# Minibinder edits against a Campylobacter restriction endonuclease subunit S

The target is restriction endonuclease subunit S from Campylobacter, possibly a single domain of it.

Target sequence: MDSEFLSSFNKTIKEYALSNPIFKLSIGKRVLNNELLENGQIPVYSANVLEVFGFVNKEILQDYDNDSVLWGIDGDWMVGFIPKNKKFYPTDHCGVLRVDDTKINAKYISFILNEAGKKQGFSRKLRASIDRIKALRVKLPSLEFQDQIADITDKIEKKSMNIK

Starting minibinder: MSRERRREEQREIERAFREVLRAARRAEGPDGERALRLLERILASGEDPEEDIEELERILRRR

Predicted complex (target, then binder):
């Protein structure tokens, strides 16, 4: 494979900024300590989007009919994923990305966003603000190939967890 | 730009993706996983991916 293939590969796949309206970006809402419930039904996610922060019995999202990609605005760079039909409450330290699932696989985007944030150097020293996330660019191959990439990456990650 | 040229370019990209996916499915251990992560880095645009593409090609040639 020579440099002409590399040039063709890089130029042929369309590139989109995450500011494009096909991506729905939002930030959650602050939760006060007295709002956290030991026996609450709805898990709260804050900057560490890989772990439940606490529980509440209130909602800020209009619906849960979409997969949600989460990113931590502060701290070490982390990307999480909440499947559709699961309730959750994002704080103001948690970003939420949803997509038009007729064109974009949300799981694919979660993996691509994770790599994009690593390349940008998001960290304790560089906050992953929504404006910085909107400036990221991603390539969107066909939905079929997005699905295949997501399926294999997900299986590799589940295999790693099952070893424990 | 002609429809035939655009379709031929799309087939070349699809073939490259299928090779990465095949390598990831067959390889148990770091080479298959690394190939997939390199593809994901390339798809996470921004900077020139030339080093990542070169490394991906090396892995795919080794099988």
């Amino acid at each position: 494979m020579d440099s002409e293939f590399l040039s063709s590969f890089n130029k042929t796949i369309k590139e989109y900024a995450l500011s494009n309206p096909i991506f729905k970006l939002s930030i959650g809402k602050r939760v006060l300590n007295n709002e956290l419930l030991e026996n609450g039904q709805i898990p709260v996610y804050s900057a560490n989007v890989l772990e439940v922060f606490g529980f509440v019995n209130k909602e800020i999202l209009q619906d849960y009919d979409n997969d949600s990609v989460l990113w931590g605005i502060d701290g070490d760079w982390m990307v999480g994923f909440i499947p559709k039909n699961k309730k959750f409450y994002p704080t103001d330290h948690c970003g939420v990305l949803r997509v038009d699932d007729t064109k974009i696989n949300a799981k694919y985007i979660s993996f691509i966003l994770n790599e994009a944030g690593k390349k940008q150097g998001f960290s304790r020293k560089l906050r992953a603000s929504i404006d910085r996330i909107k400036a990221l660019r991603v390539k969107l191959p066909s939905l079929e190939f997005q699905d295949q990439i997501a399926d294999i990456t997900d299986k590799i990650e589940k295999k790693s967890m099952n070893i424990k | 730009m002609s429809r035939e040229r655009r379709r031929e370019e799309q087939r070349e990209i699809e073939r490259a993706f299928r090779e990465v996916l095949r390598a990831a499915r067959r390889a148990e251990g770091p080479d298959g996983e690394r190939a997939l992560r390199l593809l994901e880095r390339i798809l996470a645009s921004g900077e020139d991916p030339e080093e990542d593409i070169e490394e991906l090609e090396r892995i795919l040639r080794r099988r």

All structures and effects on binding described here are computed predictions, not laboratory measurements.

## Trial 1: Glu9→Asp

Under Glu9→Asp, predicted binding is essentially unaffected. In the binder's first helix, Glu9 only grazes target Ser8, and the shorter aspartate grazes target Thr12 instead. The charge is kept and little contact is at stake. The starting design remains the incumbent.

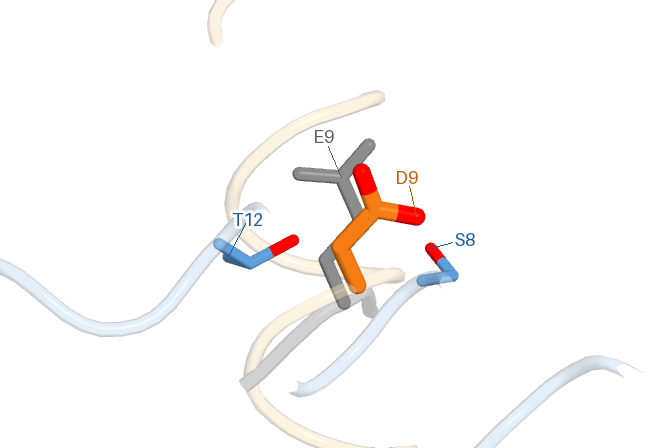
Glu9→Asp near target Ser8 and Thr12, with the old side chain gray, the new one orange and target residues blue. Only one of the repeated predictions is pictured each time, with dashes for its possible hydrogen bonds; only those that persist from model to model count as bonds in the text.

## Trial 2: Phe17→Leu and Glu40→Leu

In terms of predicted binding, Phe17→Leu with Glu40→Leu improves on the incumbent. In helix 1, Leu17 keeps the phenylalanine's contacts with target Phe9 and Phe145 but loses Pro141. In helix 2, Glu40 lies against target Ile112 and hydrogen-bonds to Thr153, but sits near the like-charged Glu115. Leu40 gives up the hydrogen bond and packs against both Ile112 and Glu115.

Removing repulsion beside a hydrophobic surface plausibly helps, though neither edit is tested alone. Both are carried forward.

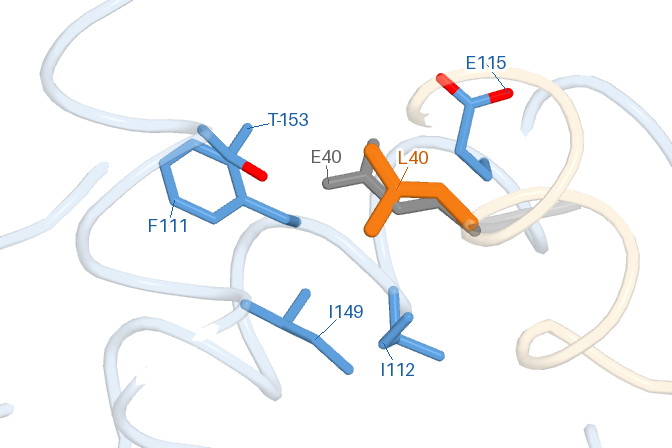
Glu40→Leu among target Phe111, Ile112, Glu115, Ile149 and Thr153.

## Trial 3: Gly32→Lys

The Gly32→Lys variant is predicted to bind about as strongly as the incumbent. Gly32, in helix 2, has no lasting contact with the target, whereas lysine reaches target Ile156. The added contact brings no evident benefit, and the edit is dropped.

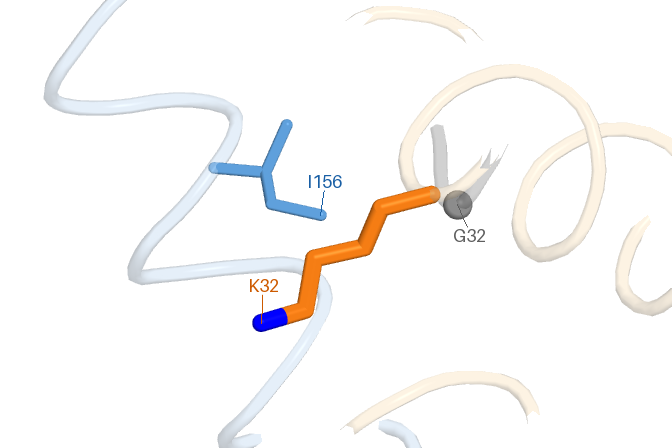
Gly32→Lys beside target Ile156.

## Trial 4: Leu40→Phe and Arg61→Lys

The predicted effect of Leu40→Phe with Arg61→Lys is unfavorable for binding. Phe40 keeps the leucine's contacts with target Ile112 and Glu115 and adds Phe111, Ile149 and Thr153. In helix 3, Lys61 loses the arginine's faint contact with target Ser3. The ring may be too bulky for its site despite touching more of the target, but the paired edit leaves that uncertain. Neither is kept.

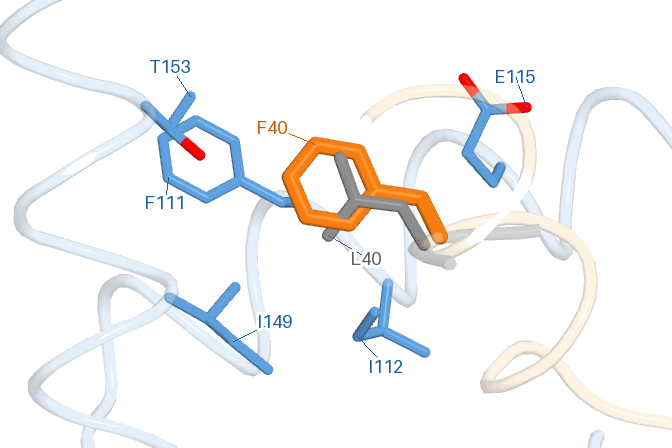
Leu40→Phe among target Phe111, Ile112, Glu115, Ile149 and Thr153.

## Trial 5: Glu12→Asp

If Glu12→Asp is introduced, no real change in binding is expected. Neither acid makes steady contact with the target from this helix 1 position. Contacts appear elsewhere, including a salt bridge from binder Arg37 to target Glu157, without altering the outcome. The incumbent stands.

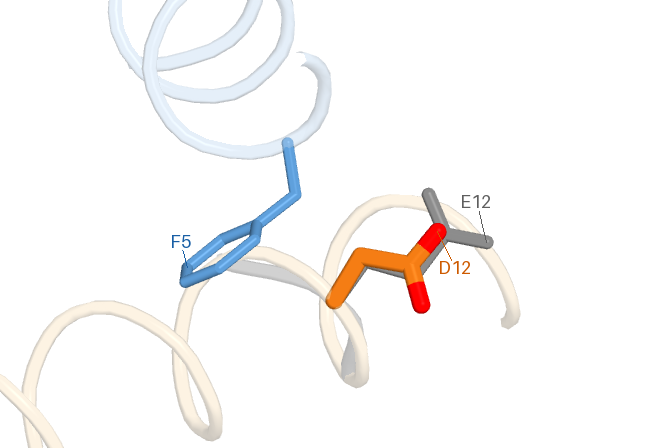
Glu12→Asp, with target Phe5.

## Trial 6: Glu57→Trp

With Glu57→Trp, the binder is predicted to hold the target about as firmly. Glu57, in helix 3, rests on target Ser3 and Leu6, and tryptophan extends that to Met1 and Asp2. Meanwhile, binder Ile42 loses its backbone hydrogen bond to target Lys139. Covering a possibly mobile chain end may be worth little. Glu57 stays.

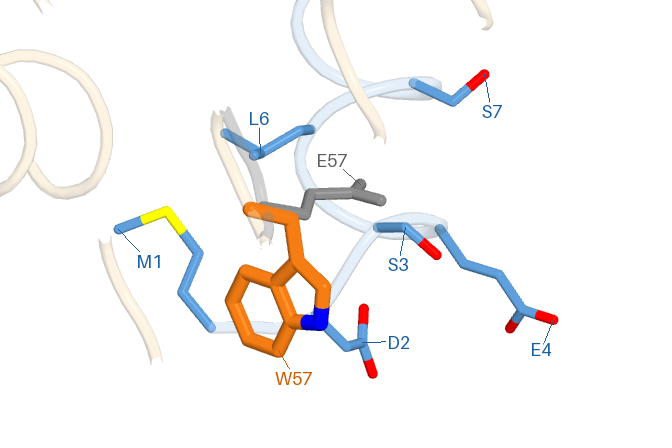
Glu57→Trp beside target Met1, Asp2, Ser3, Glu4, Leu6 and Ser7.

## Trial 7: Ile13→Tyr and Ile42→Pro

Under Ile13→Tyr and Ile42→Pro, predicted binding is far worse. In the incumbent, binder Ile13 in helix 1 meets target Thr12 and Ile13, while binder Ile42 in helix 2 touches target Asn10 and makes a backbone hydrogen bond to Lys139. The variant cannot be placed reliably on the target, so its contacts are unknown.

Proline lacks the amide hydrogen a helix needs, and tyrosine may crowd the interface; either could be responsible. Both are discarded.

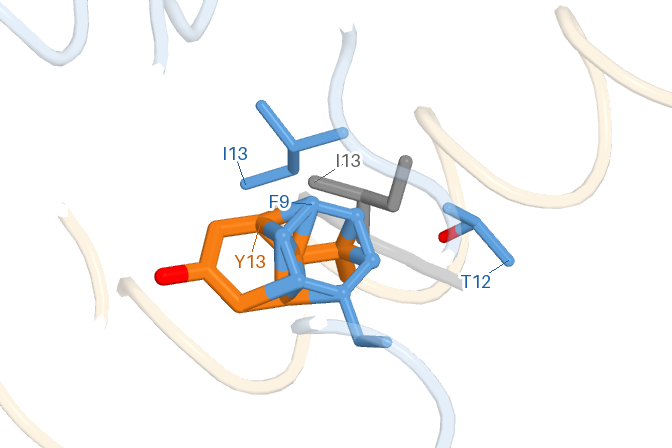
Ile13→Tyr, with target Phe9, Thr12 and Ile13.

## Trial 8: Arg15→Lys

For predicted binding, Arg15→Lys is neither a gain nor a loss. From helix 1, arginine only brushes target Met1 and Phe5, and lysine makes no stable contact. A swap that preserves charge at the edge of the interface appears to be tolerated. The incumbent is unchanged.

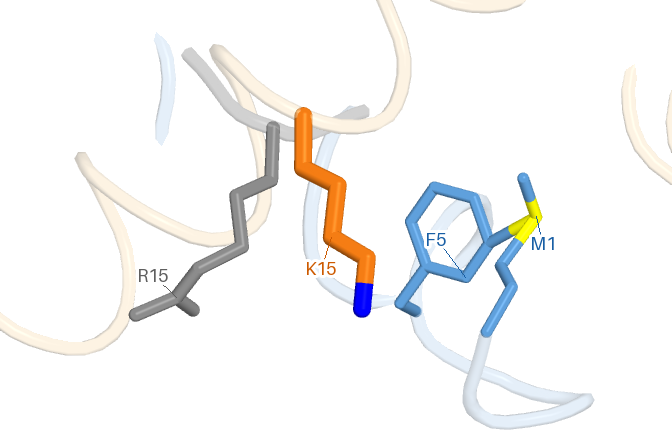
Arg15→Lys near target Met1 and Phe5.

## Trial 9: Arg18→Ala and Ser45→Gly

The variant with Arg18→Ala and Ser45→Gly is predicted to bind more strongly. In helix 1, Ala18 retains the arginine's contact with target Phe145 and adds Gln148. In the loop after helix 2, Ser45 shares a backbone hydrogen bond with target Arg137, whereas Gly45 bonds through its backbone to target Lys119.

The whole binder shifts: its Glu14 now hydrogen-bonds to target Ser142 and its Ile13 reaches target Phe5, while its Leu21 leaves target Phe145 and Gln148. Smaller side chains may allow a better seating, though their separate contributions are unknown. Both edits join the incumbent.

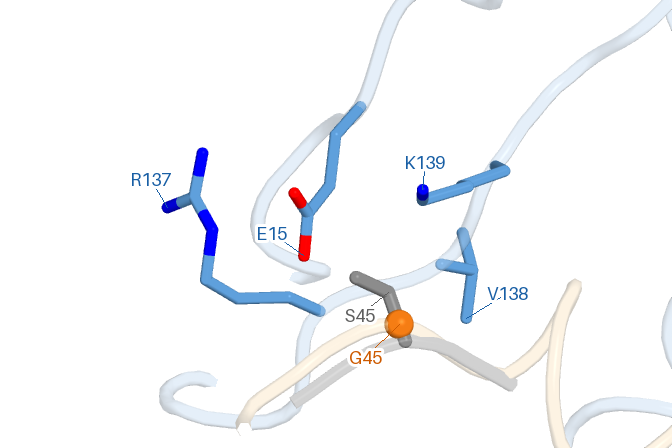
Ser45→Gly, with target Glu15, Arg137, Val138 and Lys139.

## Trial 10: Glu14→Leu

For Glu14→Leu, the computed effect on binding is unfavorable. Glu14, in helix 1, lies against target Phe9 and Phe145 and hydrogen-bonds to both the side chain and backbone of Ser142. Leucine keeps only Phe145, and nearby binder residues 13, 17 and 18 also lose contacts. The carboxylate seems to anchor this helix in a way a hydrocarbon cannot. Glu14 is retained.

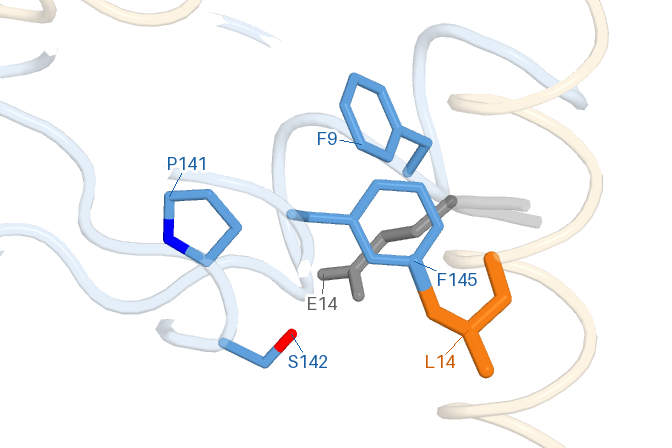
Glu14→Leu among target Phe9, Pro141, Ser142 and Phe145.

## Trial 11: Leu36→Tyr and Glu57→Asp

If Leu36→Tyr and Glu57→Asp are introduced, binding is expected to suffer. In helix 2, Tyr36 contacts target Ile156 in place of the leucine's Thr153. Asp57 keeps target Ser3 but trades Leu6 for Asp2, another acid. Binder Glu28 also loses a salt bridge to target Lys159.

Tyrosine may fit poorly, or aspartate may be too short to reach target Leu6, which both glutamate and tryptophan touch. Neither edit is adopted.

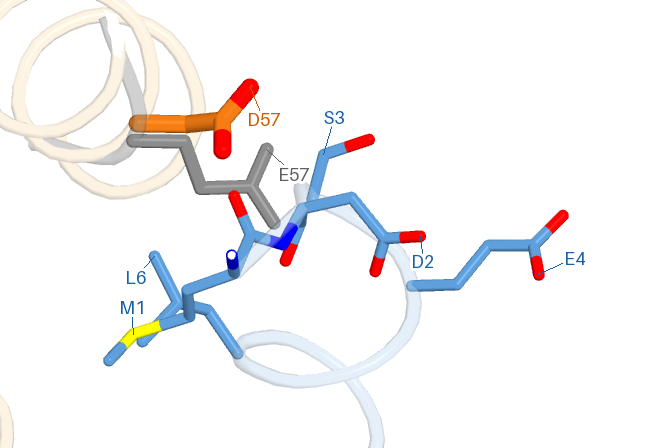
Glu57→Asp near target Met1, Asp2, Ser3, Glu4 and Leu6.

## Trial 12: Glu47→Leu

With Glu47→Leu, the modelled binder holds the target less firmly. Both side chains only skim target Lys119 from the loop after helix 2, so direct contacts do not explain the result. Lost attraction to that lysine may matter, as may a reshuffling along helix 1, where binder Ile13, Glu14 and Leu17 lose target Phe5, Phe9 and Leu6, respectively. Glu47 stays.

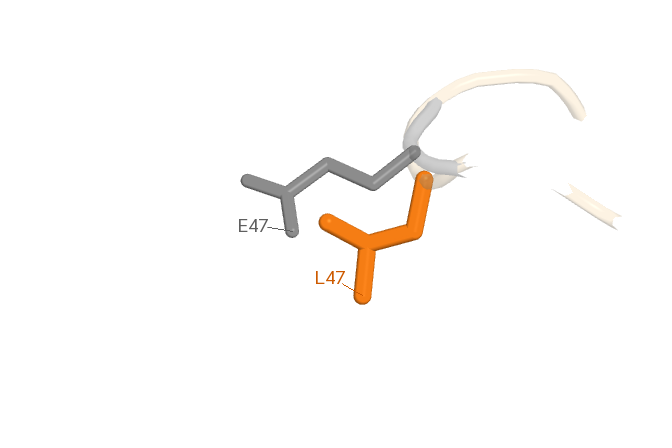
Glu47→Leu, with no target residue close enough to draw.

## Trial 13: Ala18→Thr and Ile42→Val

Under Ala18→Thr and Ile42→Val, predicted binding is about the same. Thr18 keeps target Gln148 but loses Phe145. Val42 only brushes target Asn10 and Lys139, where isoleucine sits against Asn10. These modest changes in size seem tolerated together, but neither is carried forward.

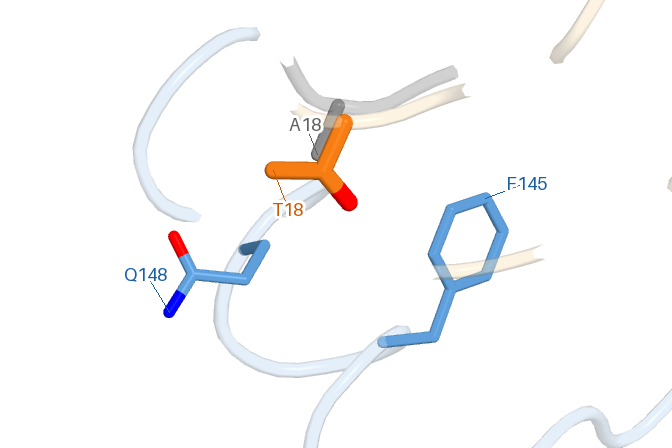
Ala18→Thr beside target Phe145 and Gln148.

## Trial 14: Leu43→Phe

Leu43→Phe is a predicted improvement in binding over the incumbent. Near the end of helix 2, Leu43 contacts target Tyr108, Ile112 and Pro141. Phenylalanine keeps Pro141 and the backbone hydrogen bond with target Lys139, but leaves Tyr108 and Ile112 for the target's Phe9, Ile13, Phe145 and Lys139.

The ring probably fills this largely hydrophobic site better, with aromatic neighbors to pack against. As the only edit, it can take the credit, and it is carried forward.

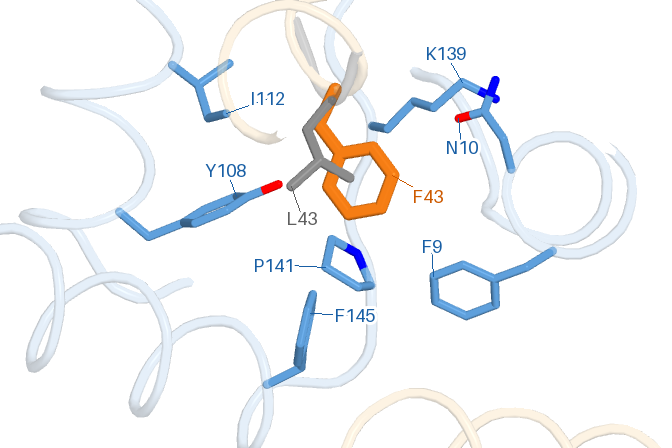
Leu43→Phe among target Phe9, Asn10, Tyr108, Ile112, Lys139, Pro141 and Phe145.

## Trial 15: Leu39→Tyr and Leu40→Phe

The variant with Leu39→Tyr and Leu40→Phe is expected to bind far less strongly. Leu39, in helix 2, packs against target Phe145 and Ile149; tyrosine keeps Ile149 but leaves Phe145 to touch and hydrogen-bond with Tyr108. Phe40 spreads beyond target Phe111 and Ile112 to Tyr108, Glu115, Ile149 and Thr153. Binder Arg15 loses a salt bridge to target Glu144.

Adjacent rings may overfill the interface and disturb helix 1. Phe40 again features in a poorer variant, though never alone. Both leucines stay.

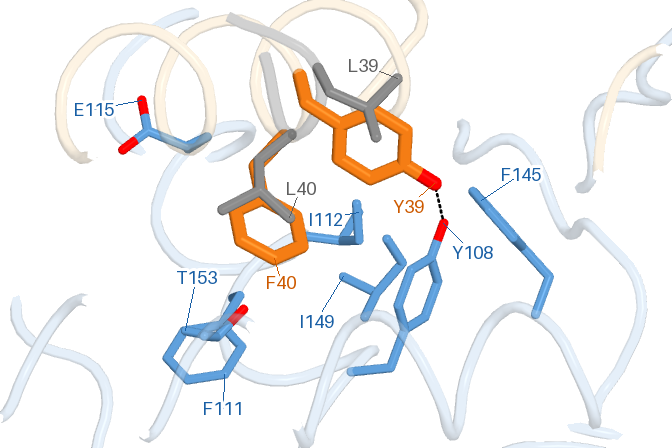
Leu39→Tyr and Leu40→Phe among target Tyr108, Phe111, Ile112, Glu115, Phe145, Ile149 and Thr153.

## Trial 16: Arg25→Ser

The predicted effect of Arg25→Ser is favorable for binding. Arg25, in helix 1, lies against target Lys155 and Ile156. Serine keeps Ile156 and gains a backbone hydrogen bond to target Lys159. Removing a long, positive side chain beside these lysines plausibly helps, although binder Arg22 now sits near target Lys155, so some repulsion remains. The edit is kept.

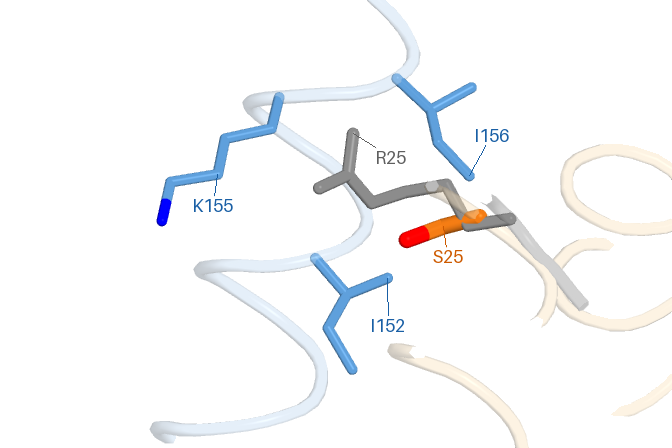
Arg25→Ser beside target Ile152, Lys155 and Ile156.

## The final design

The best design overall carries Phe17→Leu, Arg18→Ala, Arg25→Ser, Glu40→Leu, Leu43→Phe and Ser45→Gly. It is predicted to bind far better than the starting design, with a confidently modelled interface.

Final sequence: MSRERRREEQREIERALAEVLRAASRAEGPDGERALRLLLRIFAGGEDPEEDIEELERILRRR

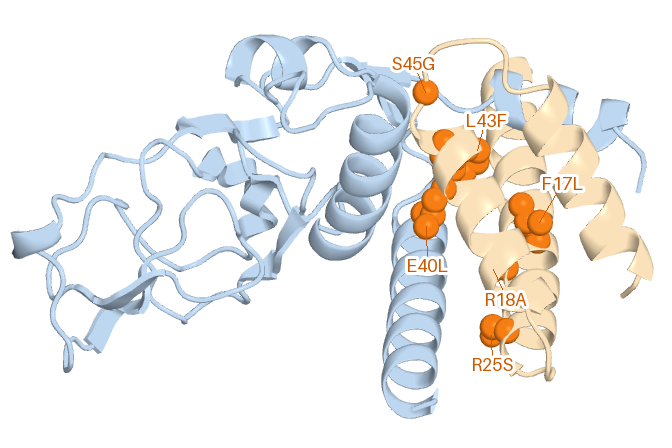
The final complex, with the target pale blue, the binder pale orange and the side chains that differ from the start as orange spheres.

## What this target wants from a binder

The predictions favor a hydrophobic core with carefully sized side chains. Binder position 43 suits phenylalanine, among target Phe9, Ile13, Pro141 and Phe145. Leucines at binder positions 17, 36, 39 and 40 cover the surface running from target Phe9 and Phe145 to Ile112, Ile149 and Ile156.

Around that core, the predictions favor binder Glu14 for its hydrogen bonds to target Ser142, serine over arginine at 25 near target Lys155 and Lys159, and glutamate over leucine at 47. Small residues at binder positions 18 and 45 are favored as a pair. The edits tried at 9, 12, 15 and 32, and tryptophan at 57, make little difference.

They argue for caution with aromatic rings at binder positions 13, 36, 39 and 40, proline at 42 and aspartate at 57, though each is tested only alongside another edit. Touching more of the target does not by itself improve predicted binding.